Interviewer: The target is glutaredoxin from Flavonifractor plautii.

Its sequence is: MAIKVYGSNICPGTMRFVSILTAHGIMPQFINVTGSIDHLKEFITFRDTSPLYDGMRGSGAIGFPLVQLEDGTYTRDVNTVLAGLGIDEKMEFSK

The starting minibinder is: DNLEKYRNFRFIFDLKKIKKKSKAFKSLLFPFRQLSEAHEATIRRKPDDILIVNLRISESFIEEEDEDDDESFIYFFIDLLRKRFGVEVSEQ

Structure prediction before any mutation:
Amino acid sequence: MAIKVYGSNICPGTMRFVSILTAHGIMPQFINVTGSIDHLKEFITFRDTSPLYDGMRGSGAIGFPLVQLEDGTYTRDVNTVLAGLGIDEKMEFSK
Amino acid sequence: DNLEKYRNFRFIFDLKKIKKKSKAFKSLLFPFRQLSEAHEATIRRKPDDILIVNLRISESFIEEEDEDDDESFIYFFIDLLRKRFGVEVSEQ
Repeated sequence: MAIKVYGSNICPGTMRFVSILTAHGIMPQFINVTGSIDHLKEFITFRDTSPLYDGMRGSGAIGFPLVQLEDGTYTRDVNTVLAGLGIDEKMEFSK
Repeated sequence: DNLEKYRNFRFIFDLKKIKKKSKAFKSLLFPFRQLSEAHEATIRRKPDDILIVNLRISESFIEEEDEDDDESFIYFFIDLLRKRFGVEVSEQ
């Protein structure tokens, strides 16, 4: 079971999520959006139309990390992902 | 002042004490490699299986964390390495 994580290694929230996963022995497929133009285009194309980014487009917020589950479903709810993997750590989000 | 400020962290891995083949240790090397690619890093291998990594991390990366939270990512990560693998970490 491999999940994809779209984010950036210069994004602290991305790095925290990836670090929690790997500390629990789960190795995601990390799509470093700032390391590849093709990955950047892929992310932007998704972000332009996805309901997951409603209310965020035009605000300057990026919306990392984005998770694609093995079944192809996308989510930004990293704590639900962690719980579904049996990990009882949680990430705090800014208010 | 628009000058970028940096913090410097030194990580000392005593590989004799760390189970190098363990899945848990190998898995933590991945995020560590990501930090090294994103920031200025120097890596030195010393005698007796000692690995020293110096990371120069921008304050903007550290301070981008939510001010209402307990700690920034770097301190979360430092604590993880200390507690699980006994890594020595100091700020230069």

The structures and binding effects discussed here are model predictions, and experiments might show something different.

The first variant changes the binder's P to Q at position 31 and E to N at position 65. What happens?

Designer: Predicted affinity is far lower, so the starting design stays. P31, in the binder's first helix, rests against target S19 and T22, while loop residue E65 has no lasting contact. The variant cannot be placed reliably on the target, and neither mutation can be blamed alone.

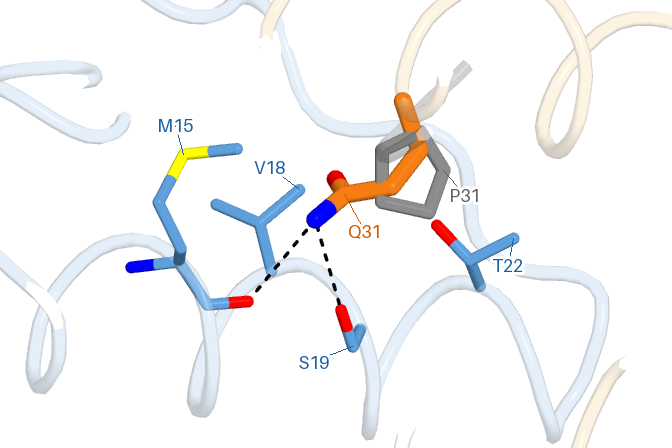
P to Q at position 31 near target M15, V18, S19 and T22, with the old side chain gray, the new one orange and target residues blue. Dashes in these pictures mark polar contacts in a single prediction; the text counts only contacts that most of the models share.

Interviewer: What about E to D at position 71?

Designer: Predicted affinity is essentially unchanged, and the mutation is not kept. Either loop residue hydrogen-bonds to target R16 through its backbone, which probably explains why shortening the side chain matters so little.

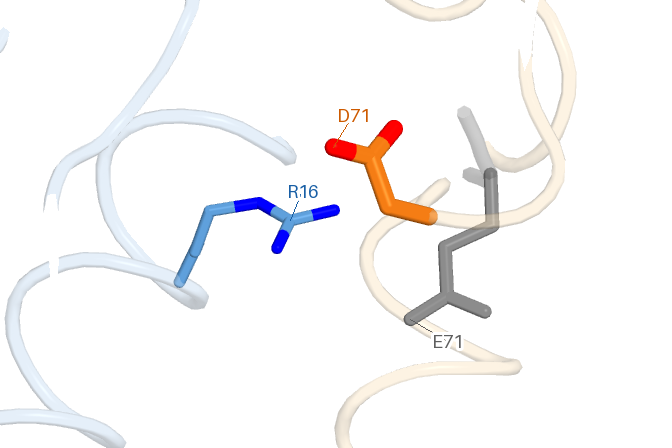
E to D at position 71, beside target R16.

Interviewer: And P to F at position 31, with D to G at position 69?

Designer: The pair is computed to be favorable, giving the best design so far. F31 keeps proline's contacts with target S19 and T22 and also reaches M15 and V18. A large aromatic ring plausibly covers this partly hydrophobic patch better. Binder H39 gains a hydrogen bond to the backbone of target N9, though binder Q34 loses its bond to N9. Position 69 only grazes the target before and after, but its contribution is not isolated.

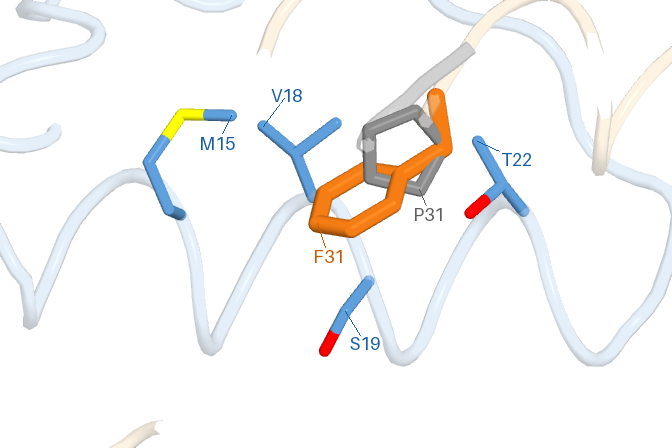
P to F at position 31, with target M15, V18, S19 and T22.

Interviewer: From there, how do F to M at position 30 and E to R at position 67 fare?

Designer: Predicted affinity is lower, and both are dropped. The binder's F30 lies against target T22, M27 and P28, whereas methionine retains only M27. Position 67 has no stable contact either way, so the lost ring packing is the likelier cause.

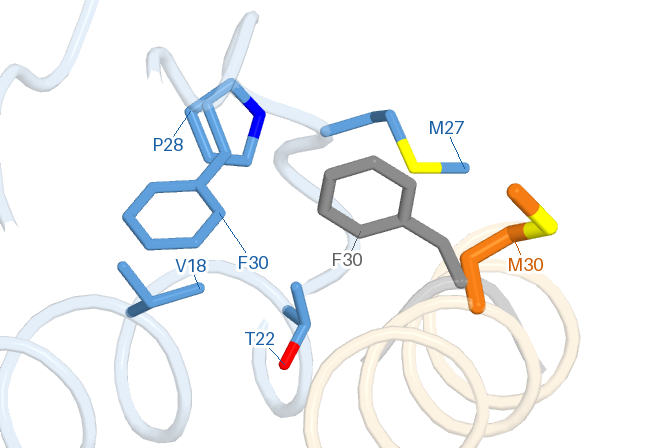
F to M at binder position 30, near target T22, M27 and P28.

Interviewer: What does F to L at position 31 do?

Designer: It is computed to be strongly unfavorable, so F31 stays. Leucine meets target V18 and S19 but misses M15 and T22, and the binder's H39 hydrogen bond disappears. This single mutation suggests that being hydrophobic is not enough here: the ring's reach and shape seem to matter.

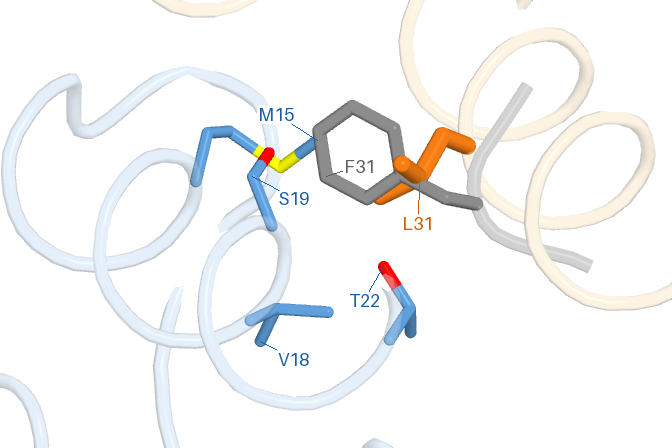
F to L at position 31, with target M15, V18, S19 and T22.

Interviewer: Suppose we combine K to M at position 26, F to Q at position 30, E to D at position 67 and F to M at position 76.

Designer: Predicted affinity is much lower, and none is retained. Beforehand, binder F30 covers target T22, M27 and P28, and binder F76 lies against target R16 and I20. The other two positions make little or no contact. Removing both rings may be the problem, but the variant has no dependable bound structure to check.

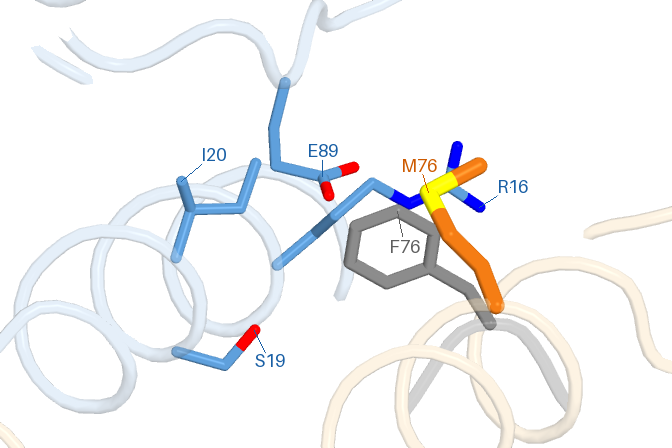
F to M at position 76 near target R16 and I20, with the variant overlaid on the earlier design's pose.

Interviewer: How about D to Y at position 68?

Designer: Predicted affinity is higher, making this the best design so far. The binder's loop gives up a salt bridge to target K95. In exchange, Y68 settles against target V78, M91 and F93, and its backbone hydrogen-bonds to target R16. Neighboring binder residues D66 and E67 gain backbone hydrogen bonds to target S94. Covering a hydrophobic patch and securing the loop apparently outweigh the lost charge pair.

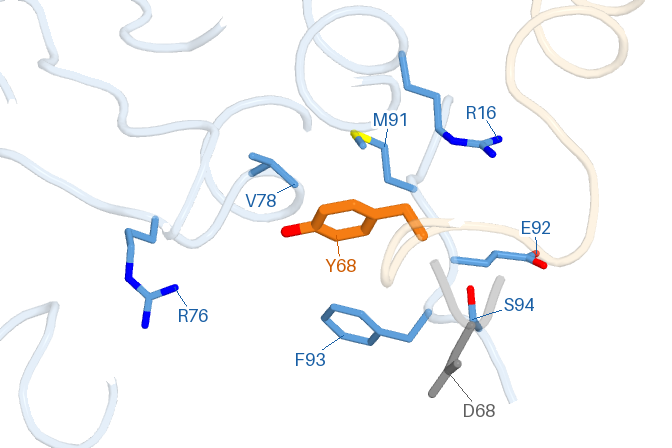
D to Y at position 68 near target R16, V78, M91 and F93, with the old binder overlaid on the new pose.

Interviewer: What comes of E to K at position 37?

Designer: The mutation is computed to be about neutral and is left out. Glutamate only brushes target N9 and N32, and lysine only N9. With so little contact, even reversing the charge seems unimportant.

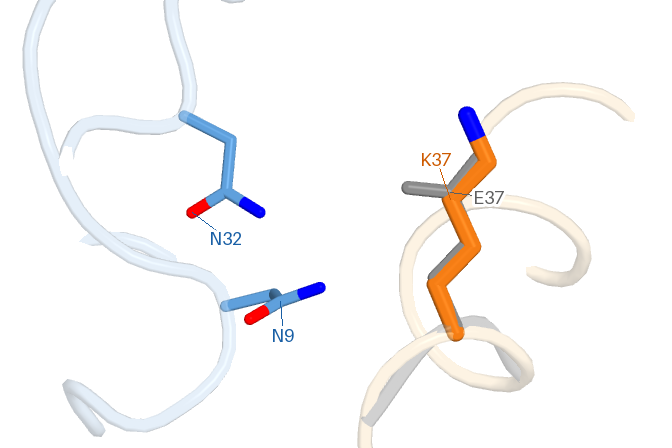
E to K at position 37, near target N9 and N32.

Interviewer: And K to L at position 23 with F to L at position 30?

Designer: Together they are computed to be unfavorable, so neither stays. L23 sits more firmly against target G25, and L30 still meets target M27. However, binder A24 and S27 lose contacts, and binder D66 loses a hydrogen bond to the backbone of target G13. Those indirect losses may explain the result, without showing which mutation is responsible.

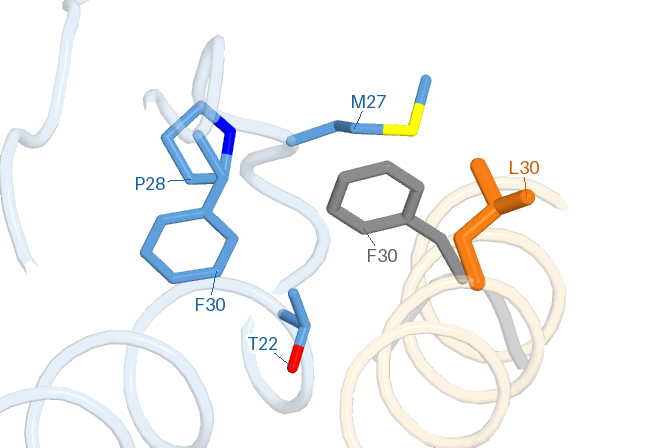
F to L at binder position 30, near target T22, M27 and P28.

Interviewer: What follows from K to I at position 21?

Designer: Predicted affinity stays about level, and K21 remains. Neither residue at this loop position engages the target consistently, so the added hydrophobic surface presumably has nothing to cover.

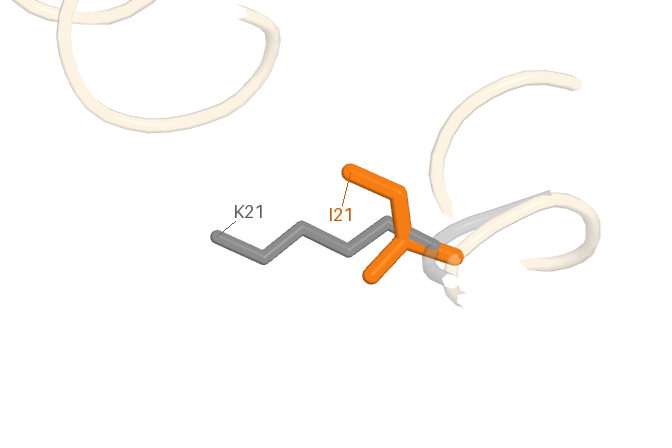
K to I at position 21, with no target residue close enough to draw.

Interviewer: And E to M at position 64?

Designer: That gives lower predicted affinity and is discarded. E64 leans on target P12, while methionine finds no steady partner. The binder also shifts, and its F31 loses target M15 and S19 while gaining M27. This loop mutation may therefore do its harm by disturbing packing elsewhere.

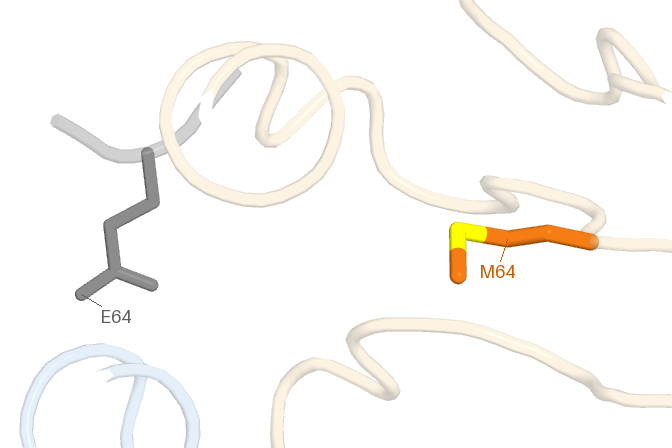
E to M at position 64, with the old binder overlaid on the new pose and no target residue close enough to draw.

Interviewer: How does the design respond to F to V at position 61 and S to N at position 72?

Designer: Predicted affinity is far lower, so both are rejected. F61, in the binder's second helix, spans target I10, C11, P12 and M15, but the smaller valine scarcely reaches P12. Position 72 just skims target R16 in both designs, which points to the missing ring as the probable cause.

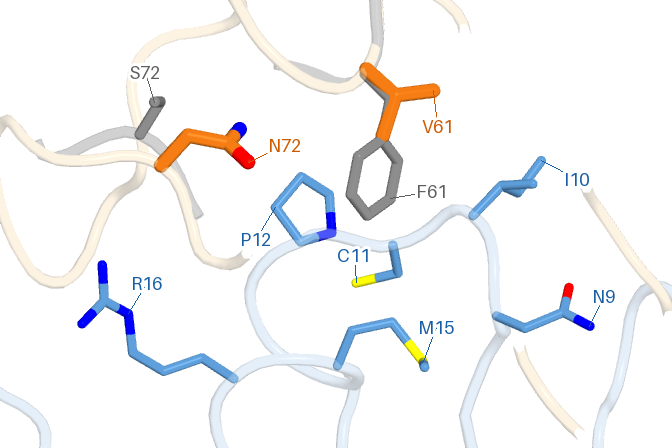
F to V at position 61 and S to N at position 72, with target I10, C11, P12, M15 and R16.

Interviewer: What about F to L at position 77?

Designer: It is computed to be favorable and becomes the best design so far. In the binder's third helix, F77 presses against target S19, whereas leucine hardly meets it. Elsewhere, binder K23, K26 and F30 gain contacts with target G25, M27 and T22, respectively, while binder A24 and S27 each lose one. The smaller residue might let the first helix settle differently, but its own contact does not explain the gain.

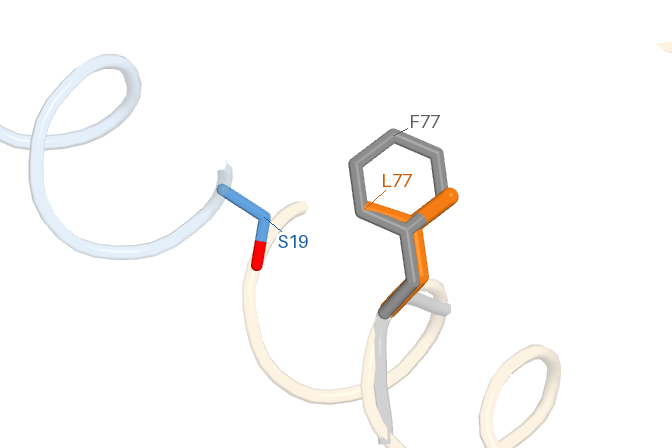
F to L at position 77, beside target S19.

Interviewer: Take F to R at position 61 together with R to F at position 84.

Designer: Predicted affinity is lower, and the pair is set aside. R61 only grazes target I10, losing the ring's broad contact, and its charge probably suits that nonpolar patch poorly. F84 retains contact with target A23 and H24 and adds E89, but cannot make arginine's hydrogen bond to the A23 backbone. Either loss could contribute.

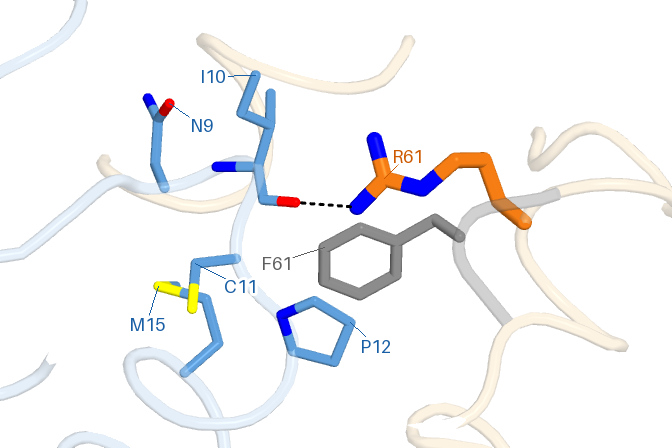
F to R at position 61, near target I10, C11, P12 and M15.

Interviewer: What happens with K to H at position 23, F to H at position 61, Y to Q at position 68 and F to I at position 85?

Designer: The combination is computed to be highly unfavorable and is not adopted. Beforehand, binder K23 meets target G25, binder F85 meets target A23, and binder F61 and Y68 cover their hydrophobic patches. More polar replacements at 61 and 68 plausibly hurt, but no trustworthy placement emerges, so the new contacts are unknown.

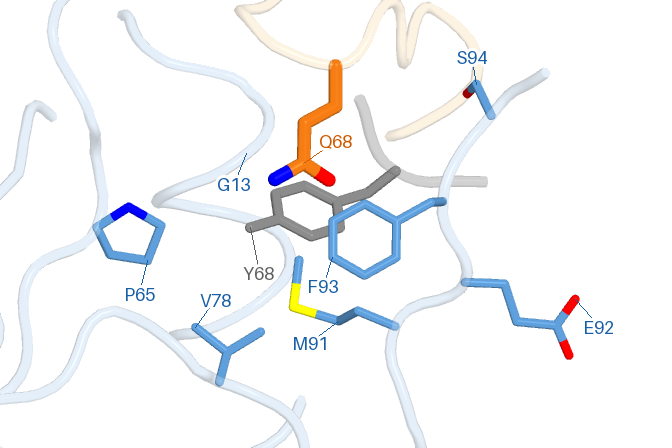
Y to Q at position 68 near target G13, V78, M91 and F93, with the variant overlaid on the earlier design's pose.

Interviewer: And P to S at position 47 with E to D at position 67?

Designer: There is little change in predicted affinity, and neither is carried forward. Position 47 makes no persistent contact. E67 shares a backbone-to-backbone hydrogen bond with target S94, while D67 only brushes target E92, F93 and S94. That bond appears dispensable, or rearranged contacts along the binder's first helix compensate.

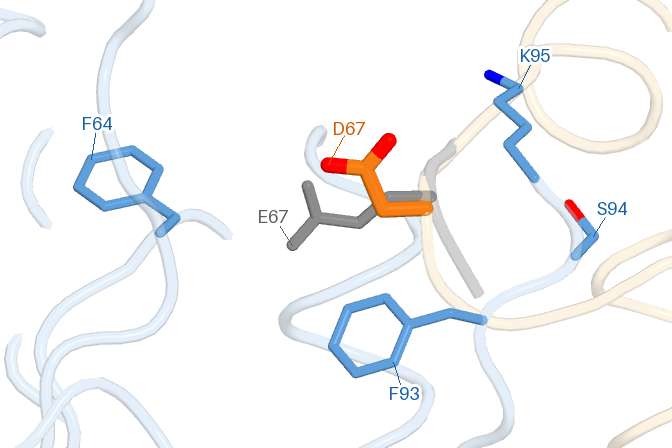
E to D at position 67, near target F93, S94 and K95.

Interviewer: What about K to N at position 23, A to V at position 41, L to Y at position 81 and R to K at position 84?

Designer: Predicted affinity is higher, and all four are kept. N23 has only light contact with target G25 and M27, V41 has no steady contact, and Y81 newly grazes target A23. K84 still meets target H24 but loses arginine's packing and hydrogen bond at A23. Binder H39 regains its bond to the backbone of target N9, which may help, but the contacts offer no clear explanation and no single mutation earns the credit.

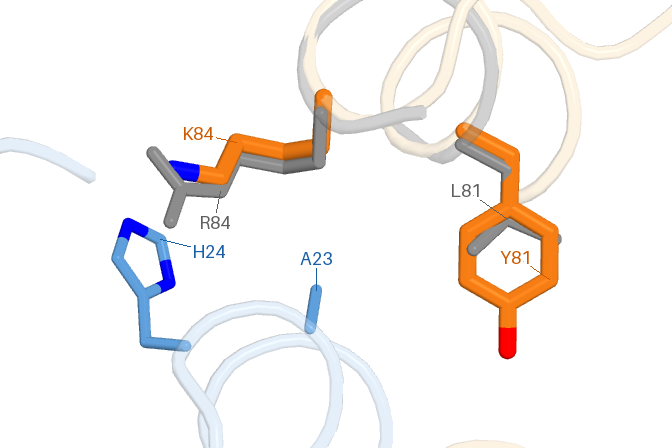
R to K at position 84 and L to Y at position 81, with target A23 and H24.

Interviewer: Which design is best overall?

Designer: That last variant, whose predicted affinity is far higher than the starting design's. It carries N23, F31, V41, Y68, G69, L77, Y81 and K84.

Its sequence is: DNLEKYRNFRFIFDLKKIKKKSNAFKSLLFFFRQLSEAHEVTIRRKPDDILIVNLRISESFIEEEDEYGDESFIYFLIDLYRKKFGVEVSEQ

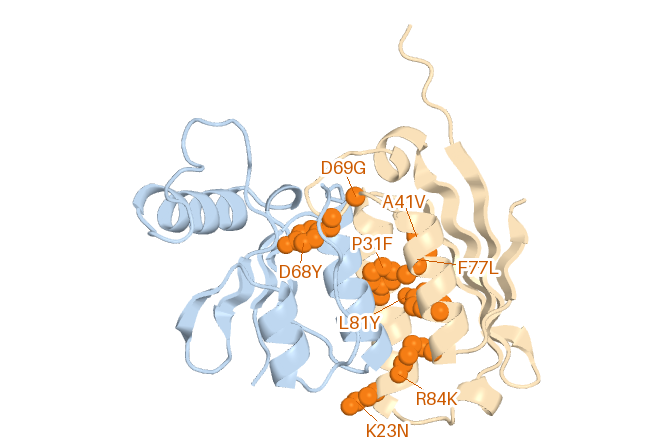
The whole final complex, with the target pale blue, the binder pale orange and side chains that differ from the start as orange spheres.

Interviewer: So what does this target want from a binder?

Designer: The predictions favor aromatic side chains on several largely nonpolar patches. The clearest cases, each isolated by a single mutation, are binder F31 against target M15, V18, S19 and T22, and binder Y68 against target V78, M91 and F93. Combined mutations also support keeping binder F61 over target I10, C11, P12 and M15, binder F30 near target M27 and, less certainly, binder F76 against target R16 and I20.

Around those rings, the favored design has loop backbone hydrogen bonds to target R16 and S94, and a bond from binder H39 to the backbone of target N9. Glutamate is preferred to methionine at binder position 64, beside target P12.

The predictions argue against replacing those rings with smaller, more flexible or more polar side chains, and show little gain from the peripheral mutations at binder positions 21 and 37. Bulk is not favored everywhere, though: at binder position 77, next to target S19, leucine gives higher predicted affinity than phenylalanine.